Phosphoglycolate phosphatase is the enzyme that removes the phosphate from 2-phosphoglycolate, and the target here was a bacterial version, possibly shown as a single domain of the full protein.

The target sequence: MAITTVIFDLDGTITRPFLDFDVIRAEMGLSADAGPILEAMEHMSAEERIHAEQVLLKHENRAVDESILNDGTRRTLDALRRRGINIGILTRNKRENAQAVAKKHNLAFDAIVDRQDGPAKPDAFGVLRLCEIFAAKPSETLVVGDFLYDLLSAKAANATSVLLKNSEKTQKFAEYADFTITSLDEILHIIDNMDDNTERATDV

The site mixed greasy and charged surface. On its helices, the target offered F21, L148, Y149, L152, A156, F173 and Y176, interspersed with acidic D22, E39 and E175 and basic R25, K155, K169 and K172. Loops added D33, A34, G35, P36, P122 and F147.

The binder was a nanobody, a single antibody domain that usually reaches its target through three loops, CDR1, CDR2 and CDR3.

The starting binder sequence: EVQLVESGGGLVQAGGSLRLFCAASGFISEYDPMAWLRQAPGKRREWVALIYGEDLRLYADSVKDRFTISRDNAKNTVSLQMNSLKPEDTAIYFCARIDSNGNVLWGQGTQVTVSS

Structure prediction before any mutation:
């Protein structure tokens, strides 16, 4: 199957891991077992929500300010663009932070879906929305991320999942991924093999 | 410390059905994904089904339309209904919980054997 679109997570995928969700939960006054940050915030009182939003903003702003690209990010995005492959961002972060990362590191993204656009990962919404924007089928789409939610959102949308192993913590998700990589430029080999296998399968 | 215990495994003829259960010994957040994985002899462990929140249910292509994952929060259990079983479904089936940090809690597994 020919790949026409690659969807990347932002934090931990485009940029190296920075956010520490145990710290963020603690600063919000949440217990360790409160679950995902965004969902926990939905159950807060107005006063709790204001504090939690300030905590989250502080950590996300620092993540942008101190962002470093993952190995292979620039090479990979440049190569995808030369091939005419659409570059999407699907993030539980906000659009403004994705734009700020792009500006800081002189990158270009073709479309962004953030936490305000609709149901967050692991819901299929974001992948399907980007497919709609790019006029691409899920079967022509790779979803690249470093966390379980990226892989689940890909599966929910019937897209191909790629796990980036950027730390010891991410290795445990390999069983849920279609492909596992250690540097972003490895997706170029995945794309070539899928295109090549499709051509050879039609010849056999 | 929470523990997961699988049950319901056994021997069944091809075409038959089996229901697996996974019971947690303590609190499991409804926001923690719960999954079934399986490992056949000589093969890598593969995920089979996953449930997240109220309504998100995902299945491996090999079991889609034959297996159904369900969650009973009152009983603190997750189950896997397996219909139209094939010899290829023979494996040790594991229950897993994935917390909000991505840490995985594993059960010890239950054997399912499908005879032709």
């Amino acid at each position: 199957m020919a790949i026409t679109t690659v969807i990347f997570d932002l934090d931990g995928t485009i940029t190296r891991p920075f956010l520490d969700f145990d710290v963020i939960r603690a600063e919000m006054g949440l217990s360790a077992d409160a679950g995902p940050i965004l969902e926990a915030m939905e159950h807060m009182s107005a006063e709790e929500r204001i504090h939690a939003e300030q905590v989250l903003l502080k950590h996300e702003n620092r993540a942008v300010d101190e962002s470093i690209l993952n190995d292979g990010t620039r090479r990979t995005l440049d190569a995808l663009r030369r091939r005419g492959i659409n570059i999407g961002i699907l993030t539980r972060n906000k659009r403004e932070n994705a734009q700020a990362v792009a500006k800081k590191h002189n990158l270009a993204f073709d479309a962004i879906v953030d936490r305000q656009d609709g149901p967050a990962k692991p819901d299929a919404f974001g992948v399907l929305r980007l497919c709609e924007i790019f006029a691409a089928k899920p079967s022509e789409t790779l979803v690249v991320g470093d966390f379980l939610y990226d892989l689940l959102s890909a599966k929910a949308a019937n897209a191909t999942s790629v796990l980036l192993k950027n730390s010891e913590k991410t290795q445990k998700f390999a069983e849920y991924a279609d492909f596992t990589i250690t540097s972003l430029d490895e997706i170029l080999h995945i794309i070539d093999n899928m295109d090549d296998n499709t051509e050879r399968a039609t010849d056999v | 410390e929470v523990q997961l215990v699988e049950s319901g495994g056994g021997l069944v003829q091809a075409g038959g059905s089996l229901r697996l259960f996974c019971a947690a010994s303590g609190f499991i957040s409804e926001y923690d994904p719960m999954a079934w994985l399986r490992q056949a002899p000589g093969k890598r462990r593969e995920w089979v089904a996953l449930i997240y929140g109220e309504d998100l249910r995902l299945y491996a292509d090999s079991v889609k339309d034959r297996f159904t994952i369900s969650r009973d929060n009152a009983k603190n259990t997750v189950s896997l209904q397996m219909n139209s079983l094939k010899p290829e479904d023979t494996a040790i089936y594991f229950c897993a919980r994935i917390d909000s940090n991505g840490n995985v809690l594993w059960g010890q597994g239950t054997q399912v054997t499908v005879s032709s």

Residues in both chains were numbered sequentially, so the binder's numbers don't follow an antibody scheme. In the starting model, CDR2 lay over the target's L152, K155, A156, P122 and Y149, CDR3 reached toward D22, R25 and K172, and CDR1 sat near P36 and H43. Two framework residues added salt bridges: R45 to the target's E175, and D61 to its K155. The structures and the effects on binding were all computed by a model, and nothing was measured in the laboratory.

The first variant carried Y52W in CDR2. Y52 had rested against the target's P122 and Y149, so the mutation exchanged one aromatic side chain for a larger one. The variant ranked far better than the starting design and became the incumbent. W52 now lay against E39 and P122 of the target. The likely reason is size: tryptophan has more flat, greasy surface to lay against a residue like P122.

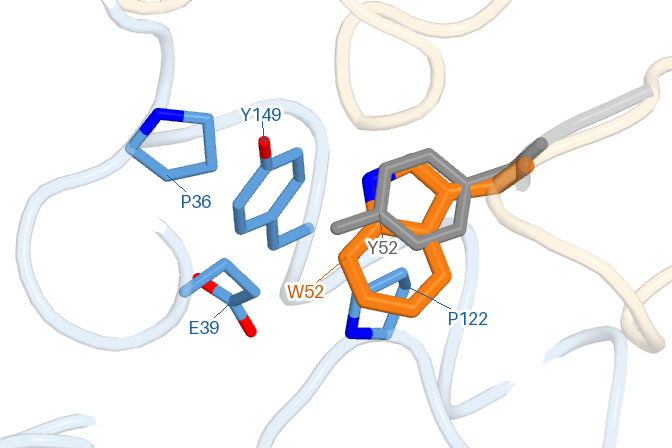
Close-up of Y52W, with the old side chain in gray, the new one in orange and the target's P36, E39, P122 and Y149 in blue. The close-ups each come from a single predicted structure, whose polar contacts are dashed; the discussion ignores those that don't recur across predictions.

Next came a double variant, L58E/G102Y. In the incumbent, L58 in CDR2 sat against the target's L152, K155 and A156, while G102 in CDR3 made a backbone hydrogen bond to K172. The pair was predicted to be strongly damaging, and the incumbent stayed. E58 touched only K155, and the binder's D61 lost its salt bridge to that same lysine. Y102 kept the backbone bond and gained many neighbors, including D146, F147, K169 and F173. A charge placed where leucine had met greasy surface may explain the loss, but the two mutations came together and can't be separated here.

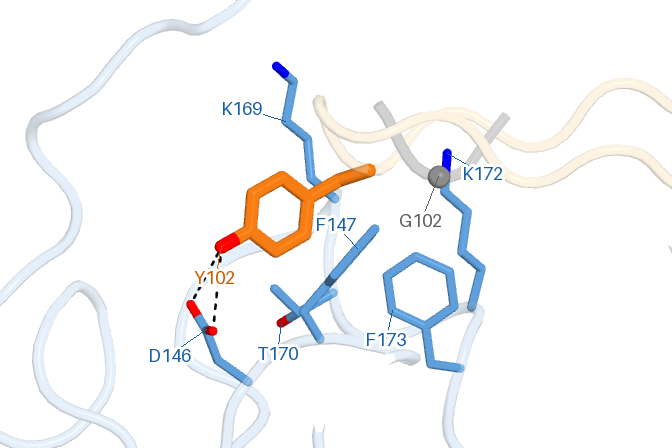
Close-up of G102Y, with the target's D146, F147, K169, T170, K172 and F173.

The third variant was V104E, near the end of CDR3. In the incumbent, V104 had no steady contact with the target, although K172 was in the neighborhood. The variant came out ahead in the prediction, by a plain margin, and became the new incumbent. E104 now lay against the target's K172, and the binder's L50 picked up a contact with Y176. A polar side chain probably suits the surroundings of a lysine better than valine does.

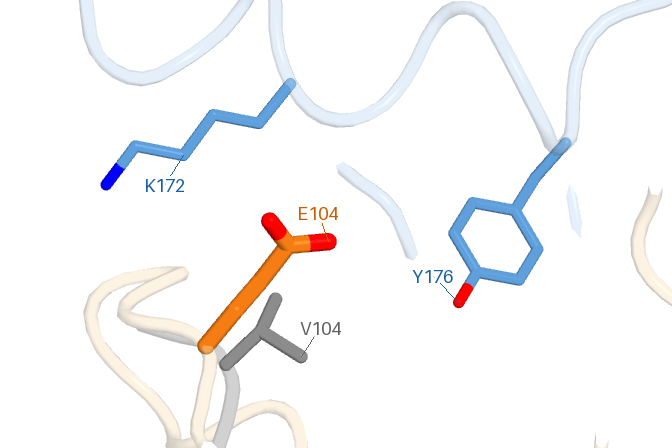
Close-up of V104E, with the target's K172 and Y176.

Attention moved to CDR1 with Y31F. Y31 lay against the target's P36 and E39, and its backbone hydrogen-bonded to Y149. The mutation removed only the hydroxyl group. It was predicted to be tolerated, with the variant scoring level with the incumbent, which was kept. F31 held every one of those contacts. In the incumbent's model the hydroxyl had made no listed bond to the target, which probably explains why its loss cost so little.

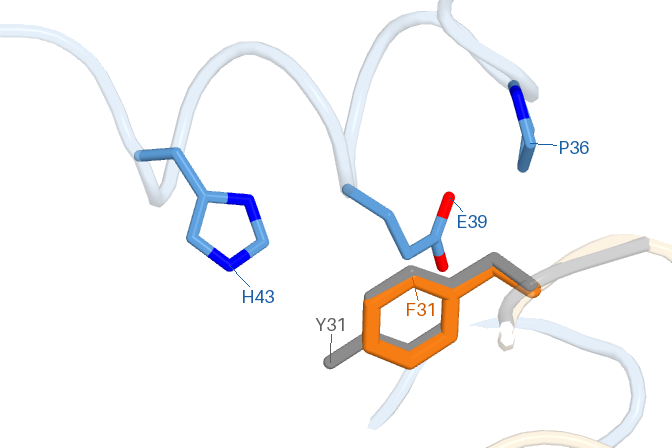
Close-up of Y31F, with the target's P36, E39 and H43.

The same position was then stripped back further with Y31G, which removed the whole side chain from its place beside P36 and E39. This variant ranked worse than the incumbent, which stayed in place. G31 was left with only marginal contact to P36 and Y149, L50 of the binder let go of Y176, and the binder's E104 came near the target's E175, a like charge. Set beside Y31F, the result suggests that the aromatic ring matters here more than the hydroxyl.

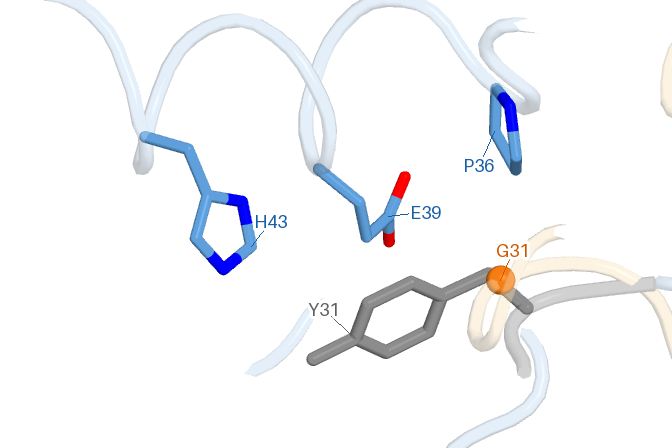
Close-up of Y31G, with the target's P36, E39 and H43.

In CDR2, Y59E replaced a tyrosine whose listed contact was a hydrogen bond from its backbone to the target's K155. The variant scored about the same as the incumbent, so nothing was carried forward. E59 had only a slight contact with K155, while the binder's W52 gained a hydrogen bond to Y149. Since the tyrosine side chain had made no listed contact of its own, there was probably little for the mutation to take away.

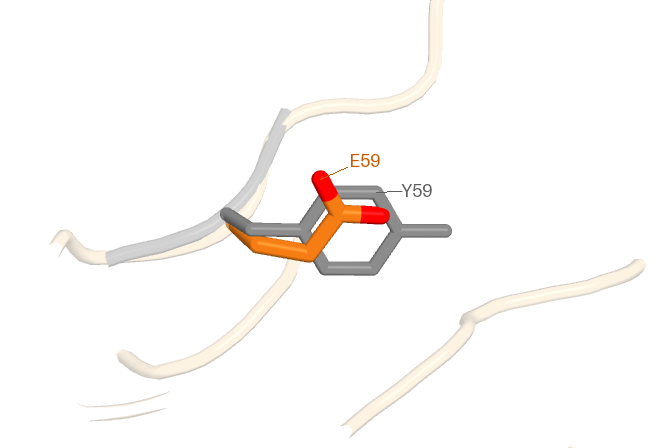
Close-up of Y59E, where no target residue is close enough to be drawn.

L58H tested position 58 alone. The incumbent's L58 still sat against the target's L152, K155 and A156, and histidine brought a ring that is more polar than leucine's side chain. The variant was expected to hurt binding badly, and the incumbent held. H58 remained against K155 and A156 but no longer touched L152. The likely cause is that a polar ring is a poor replacement for a greasy side chain beside a leucine and an alanine.

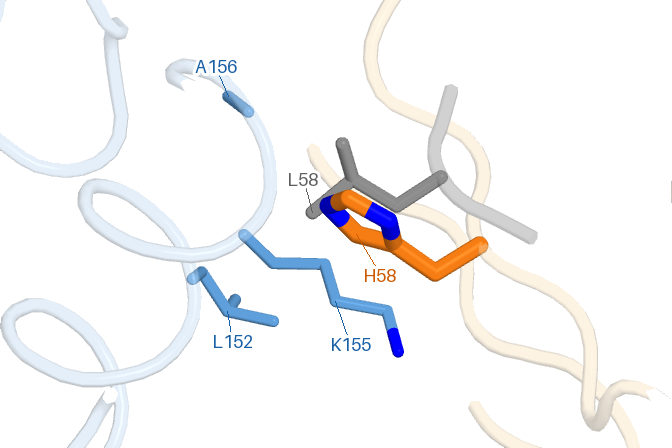
Close-up of L58H, with the target's L152, K155 and A156.

Then came another pair, S29N/S100A. S29 in CDR1 had only grazed the target's D33, A34 and G35. S100 in CDR3 hydrogen-bonded to R25 and lay against G35 and P36, so alanine would give up a bond. The pair was predicted to be advantageous, plainly above the incumbent, and took its place. The side chain of N29 now hydrogen-bonded to the backbone of D33 and A34, A100 stayed against G35 and P36, and W52 gained a hydrogen bond to Y149. The new asparagine bonds may have outweighed the lost serine bond, but neither mutation was tried alone, so the credit can't be divided.

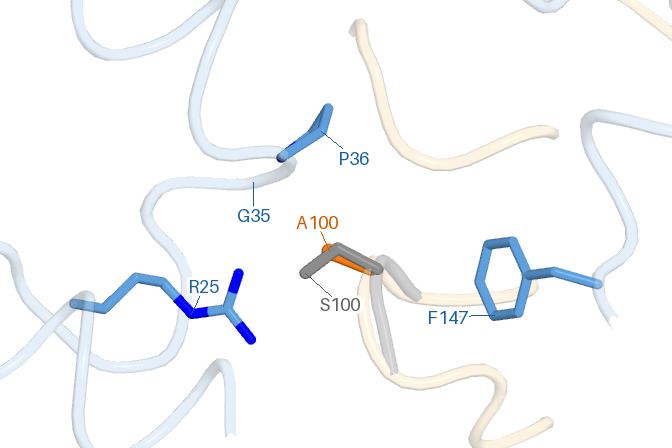
Close-up of S100A, with the target's R25, G35, P36 and F147.

P33D returned to CDR1. P33 lay against the target's L148 and Y149, and the mutation put a negative charge in its place. The variant fell far behind in the prediction, and the incumbent was retained. The model could not place D33 against the target with any confidence, so there were no new contacts to read. A charged group next to a leucine and a tyrosine ring is a plausible reason for the drop.

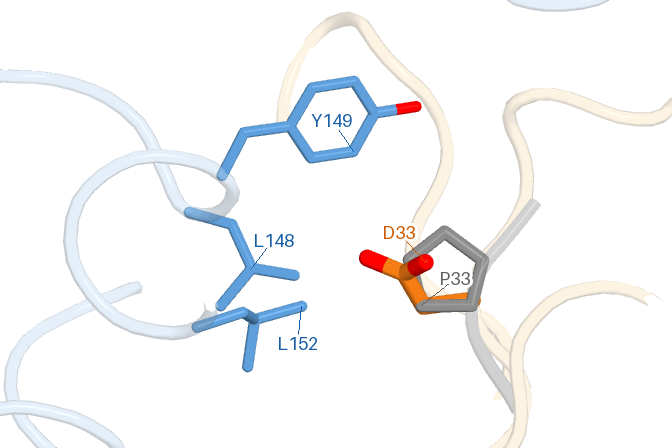
Close-up of P33D, with the variant laid onto the earlier design's pose beside the target's L148, Y149 and L152.

G102S revisited CDR3, where G102 offered the target's K172 a backbone hydrogen bond. Serine added a small polar side chain. The variant ranked level with the incumbent, which was left unchanged. S102 kept the backbone bond and also touched K169, while the binder's N101 came to rest against D22. The side chain was probably small enough to fit without disturbing the bond that was already there.

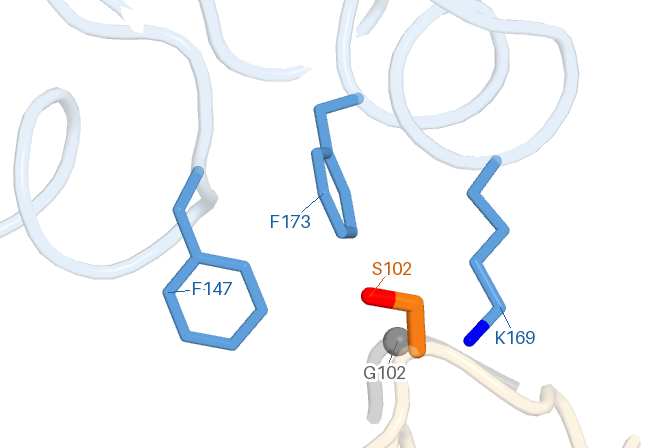
Close-up of G102S, with the target's K169, F147 and F173.

Next door, N101S shortened a side chain that hydrogen-bonded to the target's D22 and R25. The backbone of N101 also bonded to K169. The prediction put variant and incumbent side by side, and the incumbent remained. S101 still bonded to D22 and R25, though the backbone bond to K169 was gone. Serine is polar too, which probably let it stand in for asparagine.

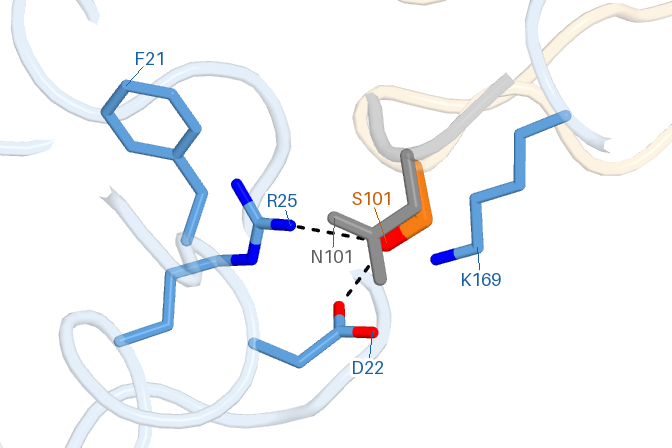
Close-up of N101S, with the target's F21, D22, R25 and K169.

N101D took the same residue, with the same bonds to D22, R25 and K169, and gave it a negative charge between an acid and a base. The score barely moved, and the mutation was not carried forward. D101 formed a salt bridge with R25 and kept the backbone bond to K169, but it also sat close to the like charge of D22. Attraction on one side and repulsion on the other may have roughly cancelled.

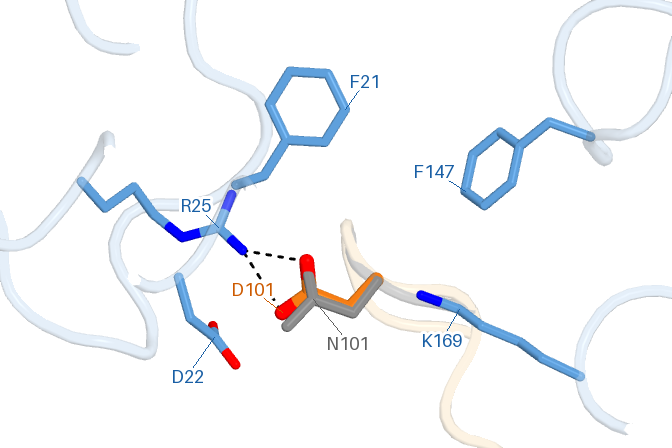
Close-up of N101D, with the target's F21, D22, R25, F147 and K169.

E104Q asked whether position 104 needed its charge. E104 lay against the target's K172, and glutamine kept nearly the same shape without the negative charge. The variant matched the incumbent closely, and the incumbent stayed. The side chain of Q104 hydrogen-bonded to the backbone of K172, and the binder's L37 gained a contact with E175. Polar character may therefore matter more at this position than the charge itself.

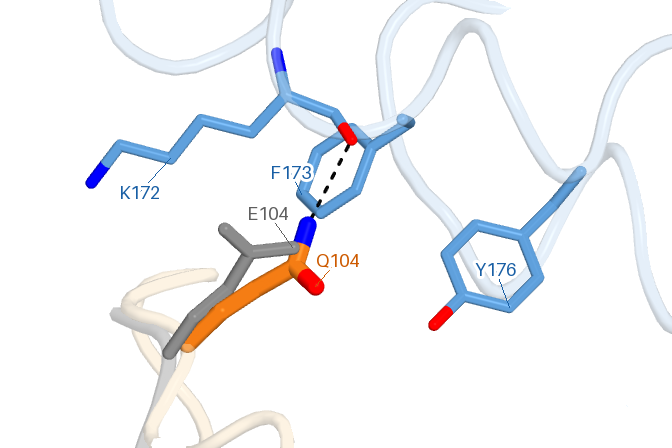
Close-up of E104Q, with the target's K172, F173 and Y176.

With N101L, position 101 lost its polarity altogether, and with it the side-chain bonds to D22 and R25. Once more the variant was predicted to be tolerated, no better and no worse than the incumbent, which was kept. L101 lay against F21, D22 and R25 of the target. N29 gained a contact with G35, while W52 lost its hydrogen bond to Y149. Greasy contact, partly with F21, may have made up for the missing bonds.

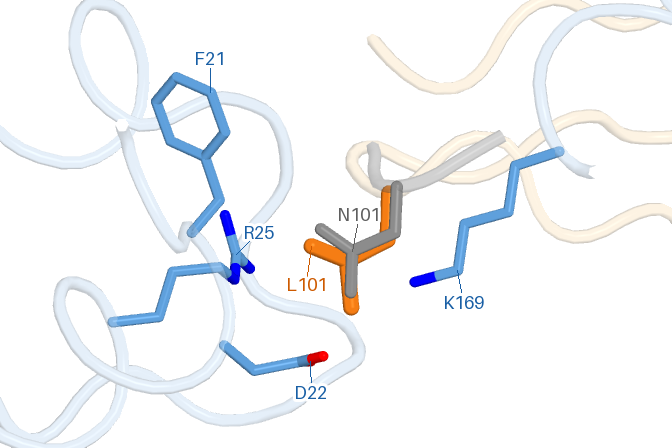
Close-up of N101L, with the target's F21, D22, R25 and K169.

L50I was a subtle mutation in CDR2, where L50 lay against the target's L152 and Y176. Isoleucine has the same number of atoms but branches differently. The two designs were nearly indistinguishable in rank, and the incumbent went on. I50 touched the same two residues. Elsewhere P33 gained L152, while the hydrogen bonds from W52 to Y149 and from the backbone of Y59 to K155 disappeared. Similar size and greasiness probably account for the match.

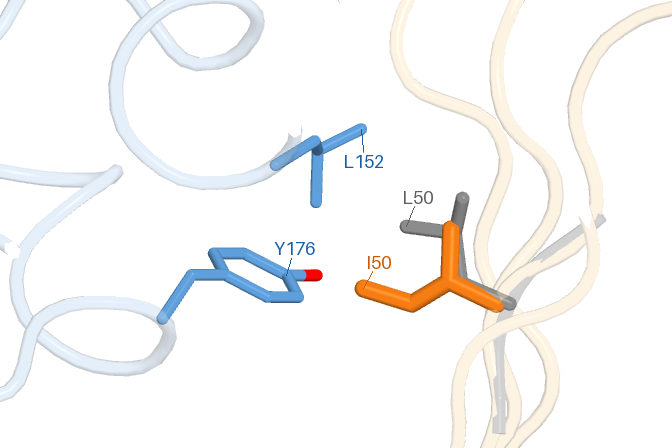
Close-up of L50I, with the target's L152 and Y176.

L58D placed a short acid where L58 met L152, K155 and A156. An acid might have been expected to welcome the lysine. The variant ranked far worse, and the incumbent stood. D58 touched only K155, and the backbone bond from Y31 to Y149 was lost. Being near an opposite charge apparently did not repay the lost greasy contact with L152 and A156.

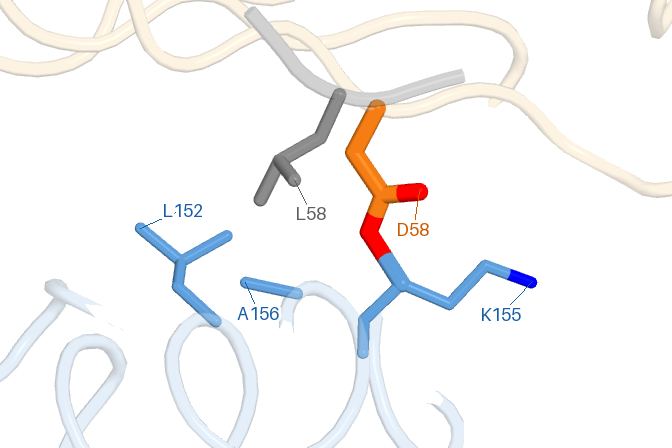
Close-up of L58D, with the target's L152, K155 and A156.

The last variant was A100M/G102E, both in CDR3. A100 lay against the target's G35 and P36, and G102 held its backbone bond to K172. Together the mutations scored below the incumbent, by a plain margin, and were not adopted. M100 moved to F147, L148 and Y149, and E102 made little contact with K169 or K172. N101 lost its bonds to D22 and R25, and P33 lost Y149, although D99 gained a backbone bond to K172 and I98 reached Y176. The bulkier side chains may have shifted the loop, but which one was responsible remains open.

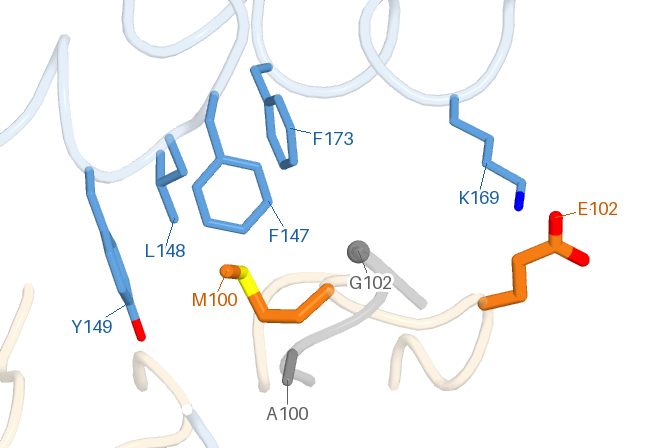
Close-up of A100M/G102E, with the old binder laid onto the new pose beside the target's F147, L148, Y149, K169 and F173.

The overall best was therefore the design that had taken the lead with S29N/S100A, which also carried Y52W and V104E. It was predicted to rank far better than the starting design, and the model was confident of its interface.

The final binder sequence: EVQLVESGGGLVQAGGSLRLFCAASGFINEYDPMAWLRQAPGKRREWVALIWGEDLRLYADSVKDRFTISRDNAKNTVSLQMNSLKPEDTAIYFCARIDANGNELWGQGTQVTVSS

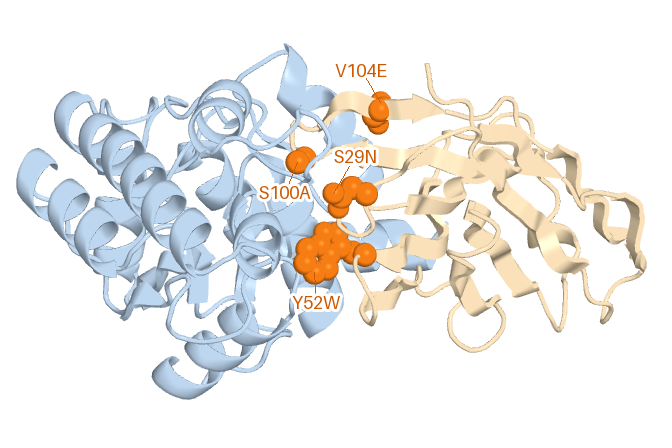
The whole final complex, with the target in pale blue, the binder in pale orange and the side chains that differ from the start as orange spheres.

So what did this target want from a binder? The predictions favored a greasy center. Position 58 needed leucine against the target's L152, K155 and A156: histidine and aspartate each did great harm there, and the one variant with glutamate, which also carried G102Y, fared just as badly. Position 50 accepted leucine or isoleucine beside L152 and Y176. Position 33 favored proline over aspartate next to L148 and Y149. Position 52 favored the broad ring of tryptophan near P122, and position 31 an aromatic ring beside P36, with or without its hydroxyl.

Around that center, polar groups had their place. At position 104, glutamate or glutamine beside K172 looked equally good, and glutamate ranked above valine. Position 101 was forgiving, since asparagine, serine, aspartate and leucine all scored alike. Position 59 tolerated glutamate as well as tyrosine. At position 102, glycine and serine both served, while tyrosine and glutamate appeared only in pairs that did worse, so caution with large side chains there is reasonable but unproven. Asparagine at 29 with alanine at 100 was favored as a pair, with the share of each unknown.

What the predictions advised against most clearly was putting a charged or strongly polar side chain into the greasy center, even with a lysine close by.